# Side-chain changes in a minibinder against toxin ParE3

The target is the bacterial toxin ParE3.

Target sequence: MNKYSVLWTKTAEQDLGNIIDYIAQDSLERSLEILHTIRTSASALTSMPERGRIVPELKVHGISTYRELVISPWRMIYRTEGKYVMILTVIDGRRNLEDILLDRLLYSDK

Starting binder sequence: MSKKELIELFVAFLEKILDLFKKYKANGGKNDPDSREFYPFPPSYDSPEGLVQWLIDYLKRQGRYEEFAKKYLQ

The predicted pose of the binder on its target:
Amino acid sequence: MNKYSVLWTKTAEQDLGNIIDYIAQDSLERSLEILHTIRTSASALTSMPERGRIVPELKVHGISTYRELVISPWRMIYRTEGKYVMILTVIDGRRNLEDILLDRLLYSDK
Amino acid sequence: MSKKELIELFVAFLEKILDLFKKYKANGGKNDPDSREFYPFPPSYDSPEGLVQWLIDYLKRQGRYEEFAKKYLQ
């Protein structure tokens, strides 16, 4: 049985925090339930890192090294490197990629 | 910007994170003391109580715990 260490990047942790902040505005209890669901889905990758689909937007451009788990409406994008599974980002699947990249460029330019 | 260019920027963003991981691994699986880029999620956070503790720890790292507690935990 292969065991992988799941690592959260700074970006992905910040994305989780933003999701929790957004949902907590309506319900702290619901925000903790979503955190639990996302965490549980990520932990499944310790033994089955291939369970996520290849990111469709990247797949159509011939890029197959990134996978995602869909925890509606969020997409958790990850990649396996050796014995590590790196959670790279958690994005809102209702937004298109262009909007996400523009937000990231604006916030990371310092 | 074309769709191809947008995808290339997204991949470059993701590949930058991969470069940081190579440094983390070369450093014996440790963050640089001045720049925390990777966060393991140990089994101690797997319970509902552990997830609350993770949230508290995260908010304190961001300097936002008092703001969050005042708004949501009073």

All structures and binding outcomes described here are computer predictions, not laboratory measurements.

## Step 1: p.Leu6Lys + p.Ile17Tyr

Together, these changes in helix 1 give a better predicted binder than the start, and it becomes the current lead. Binder Lys6 keeps leucine's contact with target Glu98, exchanges target Leu101 for Leu102 and forms a salt bridge with target Asp99. Binder Tyr17 retains isoleucine's packing against target Thr9 and Leu88 and adds hydrogen bonding to target Thr11, including its backbone. Both offer polar groups to nearby partners, which may outweigh the salt bridges lost by binder Glu15 and Asp46. Neither can be credited alone.

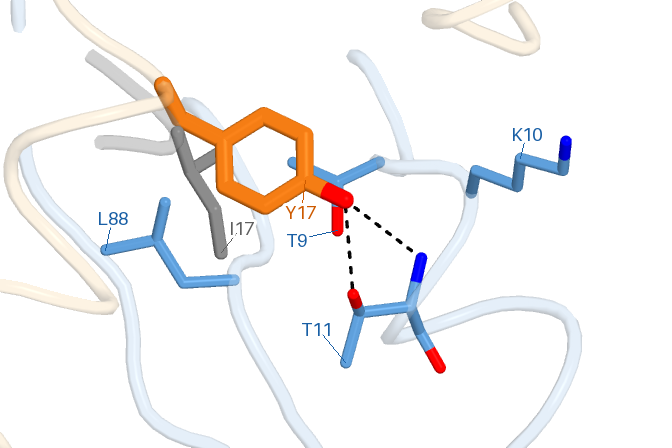
Close-up of p.Ile17Tyr, with the old side chain gray, the new one orange and target Thr9, Lys10, Thr11 and Leu88 blue. These views use one predicted model apiece and draw its polar contacts as dashes; the description keeps to bonds found in a majority of the models.

## Step 2: p.Leu9Tyr + p.Phe38Ile

This pair yields a far poorer predicted binder and is dropped. In the current lead, binder Leu9 in helix 1 has no stable target contact, while Phe38 on the binder's strand lies against target Leu7, Thr9 and Met86. Losing that broad aromatic surface could be costly, but the variant cannot be placed reliably on the target, so the cause remains uncertain.

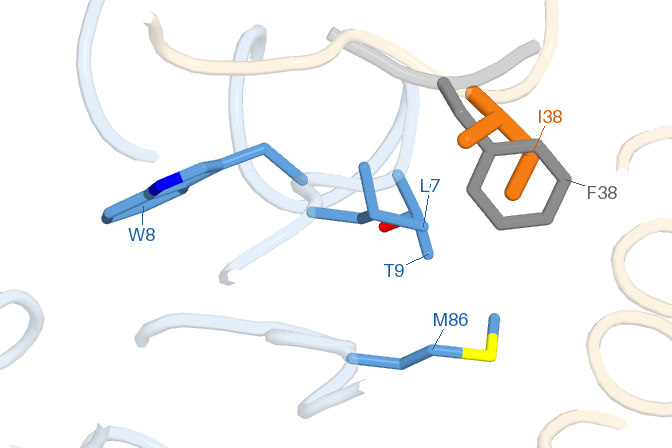
Close-up of p.Phe38Ile with target Leu7, Trp8, Thr9 and Met86.

## Step 3: p.Phe13Gln

Glutamine at this helix 1 position makes a poorer predicted binder, so phenylalanine stays. Binder Phe13 rests against target Thr11 and Leu101, whereas Gln13 only grazes target Leu101 and Leu105. A flexible, polar amide probably covers this largely hydrophobic patch less well than an aromatic ring.

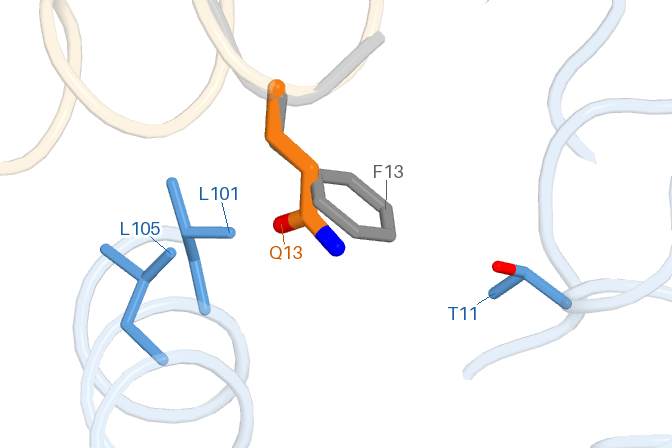
Close-up of p.Phe13Gln with target Thr11, Leu101 and Leu105.

## Step 4: p.Tyr39Phe + p.Phe41Tyr

Predicted binding is about the same, and the current lead is retained. On the binder's strand, Phe39 reproduces tyrosine's backbone hydrogen bond to target Trp8 and its packing against target Trp8, Lys10 and Glu13, suggesting that the hydroxyl is dispensable. In the following loop, binder Tyr41 keeps contact with target Arg39, hydrogen-bonds to it and reaches target Trp8, without a net benefit for the pair.

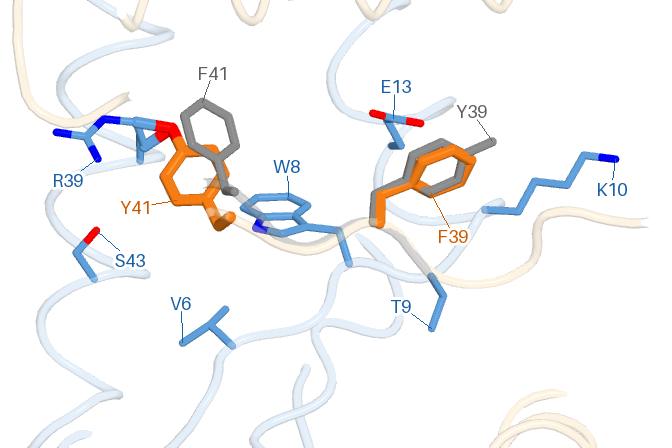
Close-up of p.Tyr39Phe + p.Phe41Tyr with target residues including Trp8, Lys10, Glu13 and Arg39.

## Step 5: p.Glu15Trp + p.Tyr72Asn

The result is a far poorer predicted binder, and neither change is kept. Binder Glu15 in helix 1 only brushes target Tyr66, while binder Tyr72 in helix 3 covers target Ala24 and Gln25. Tryptophan might crowd the first site, or the small asparagine might leave the second uncovered. The variant has no dependable modelled placement with which to check either explanation.

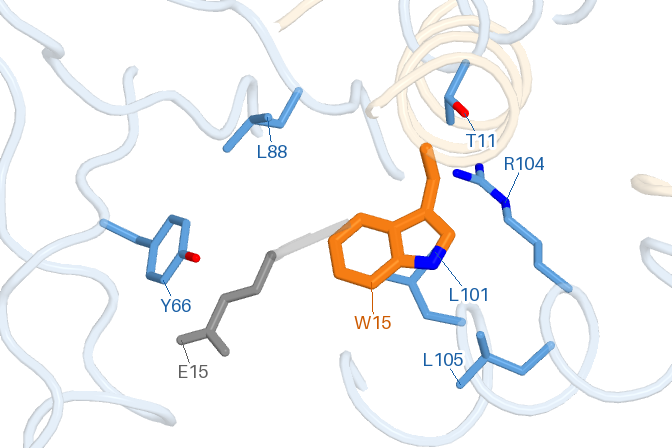
Close-up of p.Glu15Trp laid onto the earlier design's pose, with target residues including Tyr66, Leu88 and Leu101.

## Step 6: p.Tyr39Phe + p.Leu51Asp

This variant is a comparable predicted binder and does not replace the current lead. Binder Phe39 preserves the backbone bond to target Trp8, though not the packing against it. In helix 2, binder Leu51 contacts target Leu35 and His36; Asp51 instead hydrogen-bonds to target His36 and forms a salt bridge with target Arg39. These polar partners may compensate for the lost hydrophobic contact.

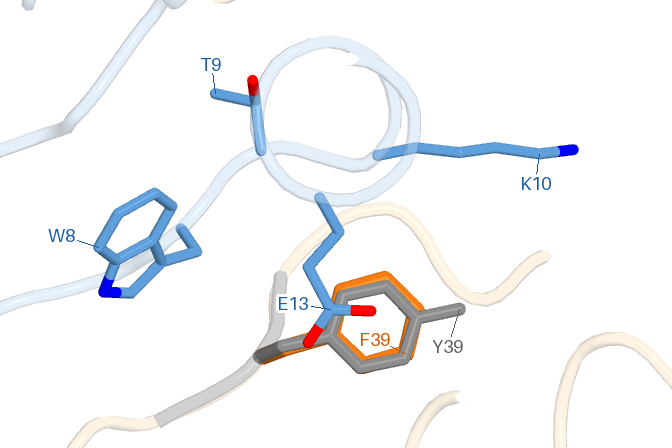
Close-up of p.Tyr39Phe with target Trp8, Thr9, Lys10 and Glu13.

## Step 7: p.Leu55Tyr

A better predicted binder results from this helix 2 change, which is carried forward. Binder Tyr55 keeps leucine's contact with target Ile20 and extends to target Asp21, packing against it and forming a hydrogen bond. Tyrosine seems suited to a site where a hydrophobic residue adjoins an acidic one. Nearby, binder Tyr58 gains a hydrogen bond to target Asn18 and loses contact with target Glu13.

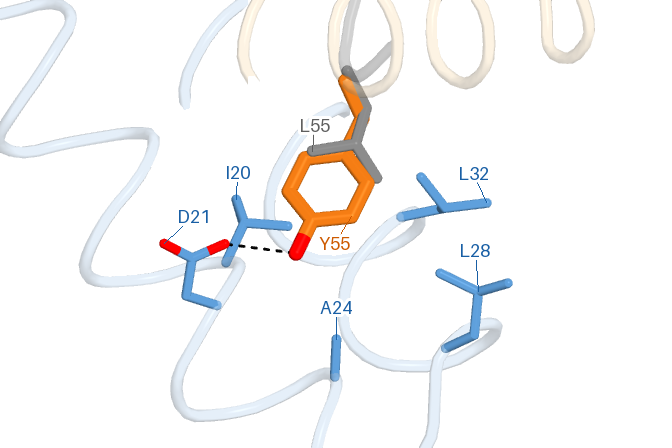
Close-up of p.Leu55Tyr with target Ile20, Asp21, Ala24, Leu28 and Leu32.

## Step 8: p.Val11Glu + p.Glu15Tyr

With these helix 1 changes, the design is a poorer predicted binder and is set aside. Binder Val11 sits against target Ile63 and binder Glu15 skims target Tyr66, but neither replacement holds a consistent contact. The salt bridge from binder Lys6 to target Asp99 also disappears. Placing a charge opposite isoleucine is a plausible liability, although its effect is not isolated.

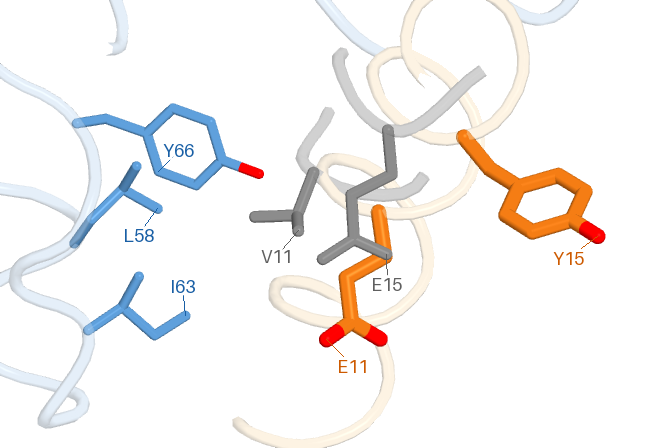
Close-up of p.Val11Glu + p.Glu15Tyr with target Leu58, Ile63 and Tyr66.

## Step 9: p.Pro40Leu + p.Val52Leu

The two leucines produce a better predicted binder, now the current lead. Their own contacts explain little: on the strand, binder Leu40 only grazes target Val6 and Leu7, where proline packed against Leu7, and in helix 2, binder Leu52 meets target Leu32 just as valine did. Elsewhere, binder Phe41, Trp54 and Tyr55 gain packing against target Leu16, Gly17 and Ala24, respectively. The pair may help neighboring residues settle onto the target.

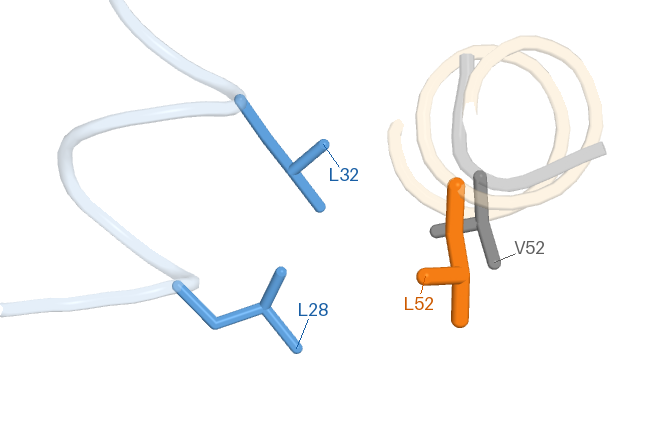
Close-up of p.Val52Leu with target Leu28 and Leu32.

## Step 10: p.Glu15Leu + p.Tyr58Gln

This combination is a far poorer predicted binder, leaving the current lead in place. Binder position 15 remains at the margin of the interface. In helix 2, binder Tyr58 hydrogen-bonds to target Gln14 and lies over target Gly17, whereas Gln58 turns to target Glu13. Glycine leaves room for a flat ring against a helix, so losing that fit is a likely contributor, though Leu15 cannot be excluded.

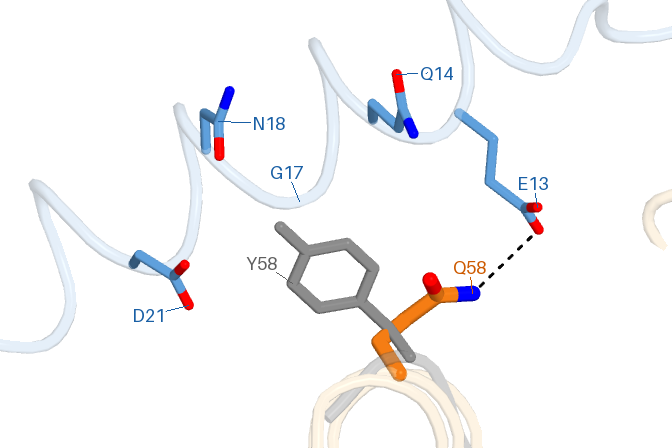
Close-up of p.Tyr58Gln with target Glu13, Gln14, Gly17, Asn18 and Asp21.

## Step 11: p.Lys3Tyr + p.Leu18Glu

These helix 1 changes give a poorer predicted binder and are not retained. Binder Tyr3 keeps lysine's contact with target Glu98 and adds target His61, while binder Lys4 and Ile7 lose packing nearby. Binder Glu18 forms a salt bridge with target Arg79 but gives up leucine's packing against target Arg79 and Glu81. The new charge pair may not repay those losses, particularly beside another glutamate.

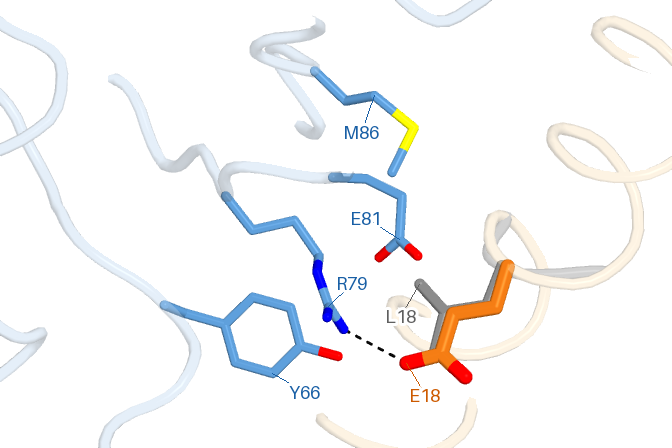
Close-up of p.Leu18Glu with target Tyr66, Arg79, Glu81 and Met86.

## Step 12: p.Asn31Pro

Proline in the loop after helix 1 makes a far poorer predicted binder, so asparagine remains. Neither residue has a lasting target contact, and the lost packing between binder Ile7 and target Glu98 hardly explains so large an effect. Proline restricts the backbone and lacks an amide hydrogen, which might disturb the loop leading to the binder's strand.

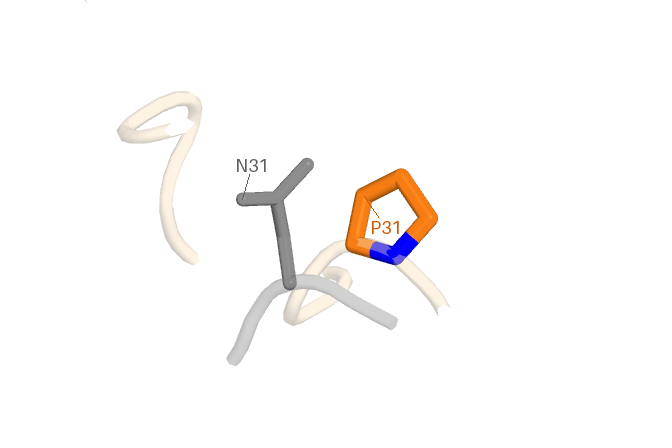
Close-up of p.Asn31Pro, with no target residue near enough to be drawn.

## Step 13: p.Phe13Asn + p.Phe41Ile

Replacing both phenylalanines gives a poorer predicted binder, and the current lead stands. In helix 1, binder Asn13 retains target Leu101 but loses target Thr11. In the loop, binder Ile41 keeps only target Trp8, giving up packing against target Leu16, Leu35 and Arg39 and a backbone hydrogen bond to that arginine. Either loss could matter; step 3 already points to a cost for an amide at position 13.

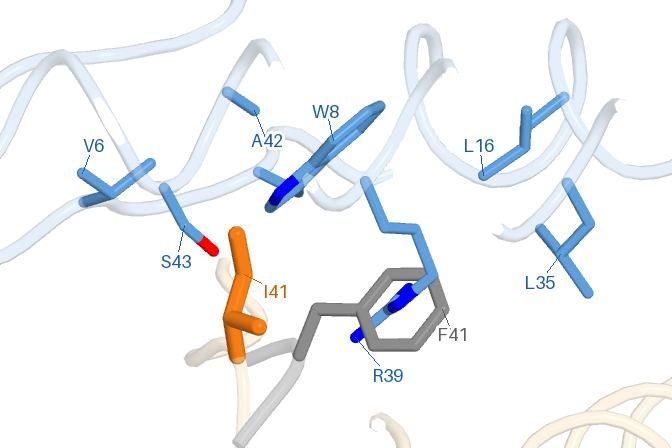
Close-up of p.Phe41Ile with target residues including Trp8, Leu16, Leu35 and Arg39.

## Step 14: p.Pro42Asn

This loop change yields a better predicted binder, which takes over as the current lead. Binder Pro42 scarcely reaches target Arg39, whereas Asn42 hydrogen-bonds to it through its own backbone. Binder Phe41 moves from target Trp8, Leu16 and Leu35 to target Val6, where it packs and forms a backbone-to-backbone hydrogen bond. Removing proline's constraint plausibly lets the pairing between binder and target strands extend.

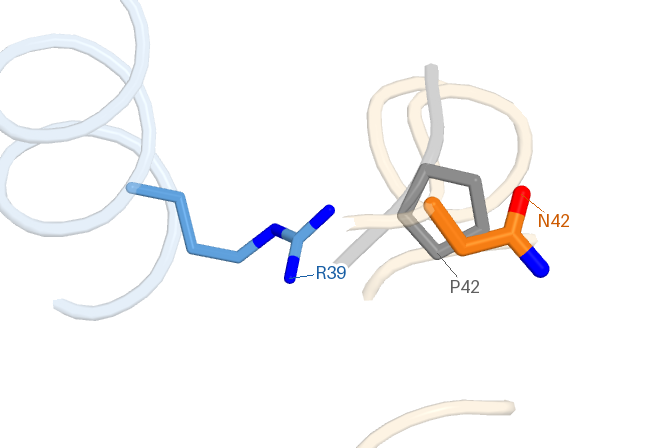
Close-up of p.Pro42Asn with target Arg39.

## Step 15: p.Ile7Leu + p.Tyr55Ile

The variant is a far poorer predicted binder and is discarded. In helix 1, binder Leu7 keeps target Glu98 but trades target His61 for Leu97. Binder Ile55 contacts target Leu32 and Leu35, abandoning tyrosine's packing against target Ile20, Asp21, Ala24 and Leu28 and its hydrogen bond to Asp21. The binder loop also loses contacts with target Arg39. A cost at position 55 agrees with step 7, but both changes may contribute.

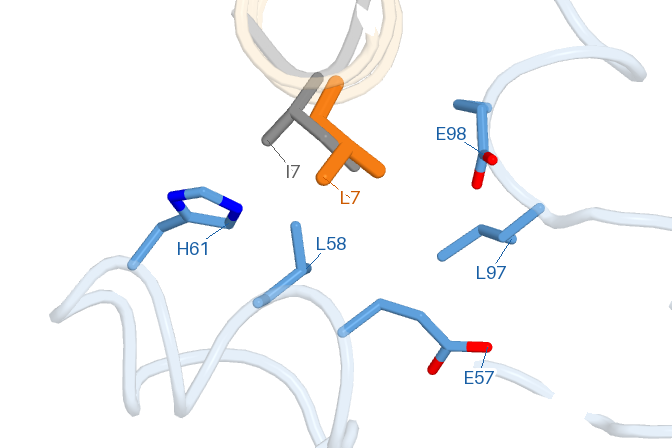
Close-up of p.Ile7Leu with target Glu57, Leu58, His61, Leu97 and Glu98.

## Step 16: p.Leu14His + p.Arg36Gly

A poorer predicted binder emerges, and neither change is adopted. Direct contacts do not explain it: binder His14 in helix 1 meets target Tyr66 and Leu88 as leucine did, and binder loop residue 36 still only brushes target Lys10. Binder Val11 and Phe13 do lose target Ile63 and Thr11, respectively. Histidine may be too polar for its site, or glycine may loosen the loop.

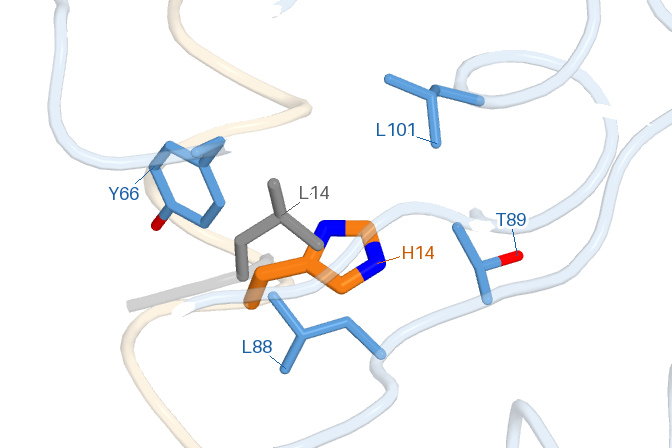
Close-up of p.Leu14His with target Tyr66, Leu88, Thr89 and Leu101.

## Step 17: p.Tyr39Val

Predicted binding is essentially unchanged, and the current lead keeps tyrosine. Binder Val39 loses packing against target Lys10 but retains target Glu13 and the backbone bond to target Trp8, while binder Arg36 gains a salt bridge with target Glu13. Together with the phenylalanine variants, this suggests that the position contributes mainly through its backbone.

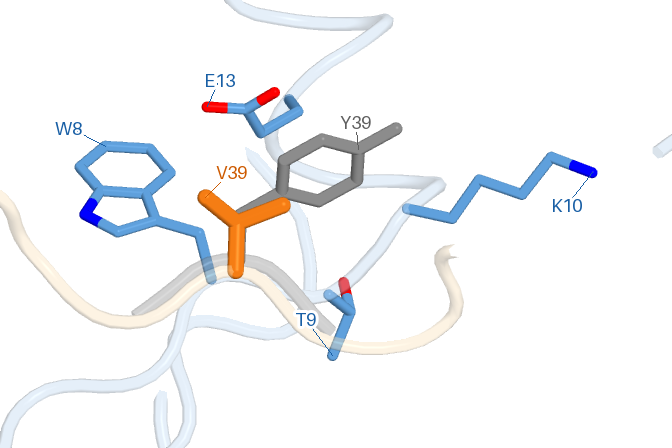
Close-up of p.Tyr39Val with target Trp8, Thr9, Lys10 and Glu13.

## Step 18: p.Leu40Val

Shortening this strand residue gives a poorer predicted binder, so leucine is kept. In the current lead, binder Leu40 packs against target Leu7; Val40 makes only glancing contact with target Val6 and Leu7. Binder Phe41 also loses its backbone bond to target Val6 and its packing against target Val6 and Ser43. Leucine's reach probably helps hold this end of the strand in place.

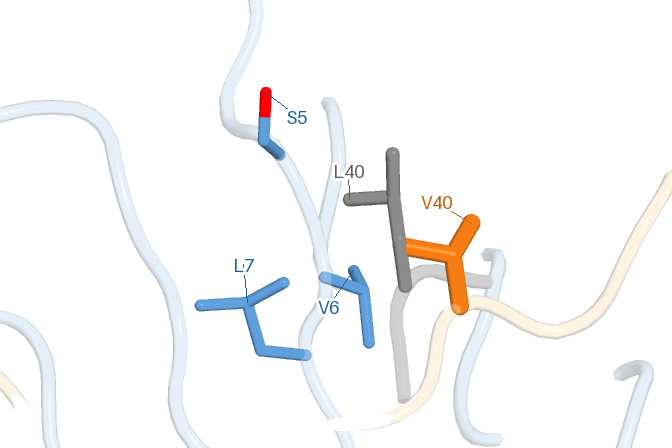
Close-up of p.Leu40Val with target Ser5, Val6 and Leu7.

## Step 19: p.Leu9Ile + p.Leu52Val

This pair makes a poorer predicted binder and is not carried forward. Binder Ile9 packs against target Leu105, where leucine merely skimmed target Leu101. Binder Val52, however, nearly loses target Leu32, and binder Tyr55 stops packing against target Asp21 and Ala24. As in step 9, the longer Leu52 may help seat helix 2, but it is never tested alone.

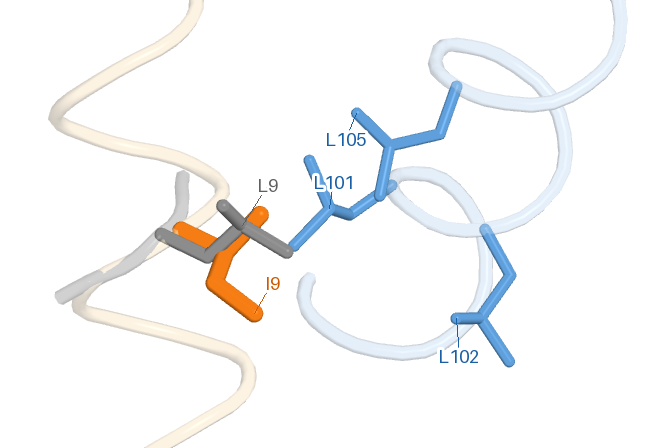
Close-up of p.Leu9Ile with target Leu101, Leu102 and Leu105.

## The final design and what the predictions favor

The best design overall comes from step 14 and is a far better predicted binder than the start, with a confidently modelled interface. It carries p.Leu6Lys + p.Ile17Tyr + p.Pro40Leu + p.Pro42Asn + p.Val52Leu + p.Leu55Tyr.

Final binder sequence: MSKKEKIELFVAFLEKYLDLFKKYKANGGKNDPDSREFYLFNPSYDSPEGLLQWYIDYLKRQGRYEEFAKKYLQ

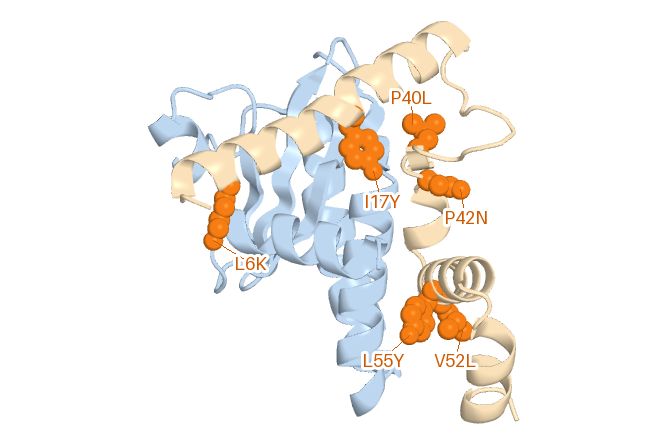
The whole final complex, with the target pale blue, the binder pale orange and side chains that differ from the start as orange spheres.

Along binder helix 1, the predictions favor a hydrophobic face, most clearly Phe13 against target Thr11 and Leu101. Paired changes also support Val11, Leu14 and Leu18, along with Lys6 and Tyr17 as polar partners for target Asp99 and Thr11. Binder Phe10 and Phe21, like Trp54 in helix 2, supply further modelled packing but are never varied.

On the binder's strand and adjoining loops, the predictions favor backbone pairing with target Val6, Trp8 and Lys10, supported by leucine at position 40 and asparagine over proline at 42. Position 39 accepts tyrosine, phenylalanine or valine, while aromatic rings appear preferable at 38 and 41. In binder helix 2, they favor Tyr55 spanning target Ile20 and Asp21 and, less certainly, Leu52 beside target Leu32 and Tyr58 over target Gly17.

The predictions argue against polar or charged replacements on helix 1's hydrophobic face, smaller side chains at binder positions 55 and 58, valine at 40 and proline at 31. Overall, they favor polar contacts with ParE3 that add to existing packing over those that replace it.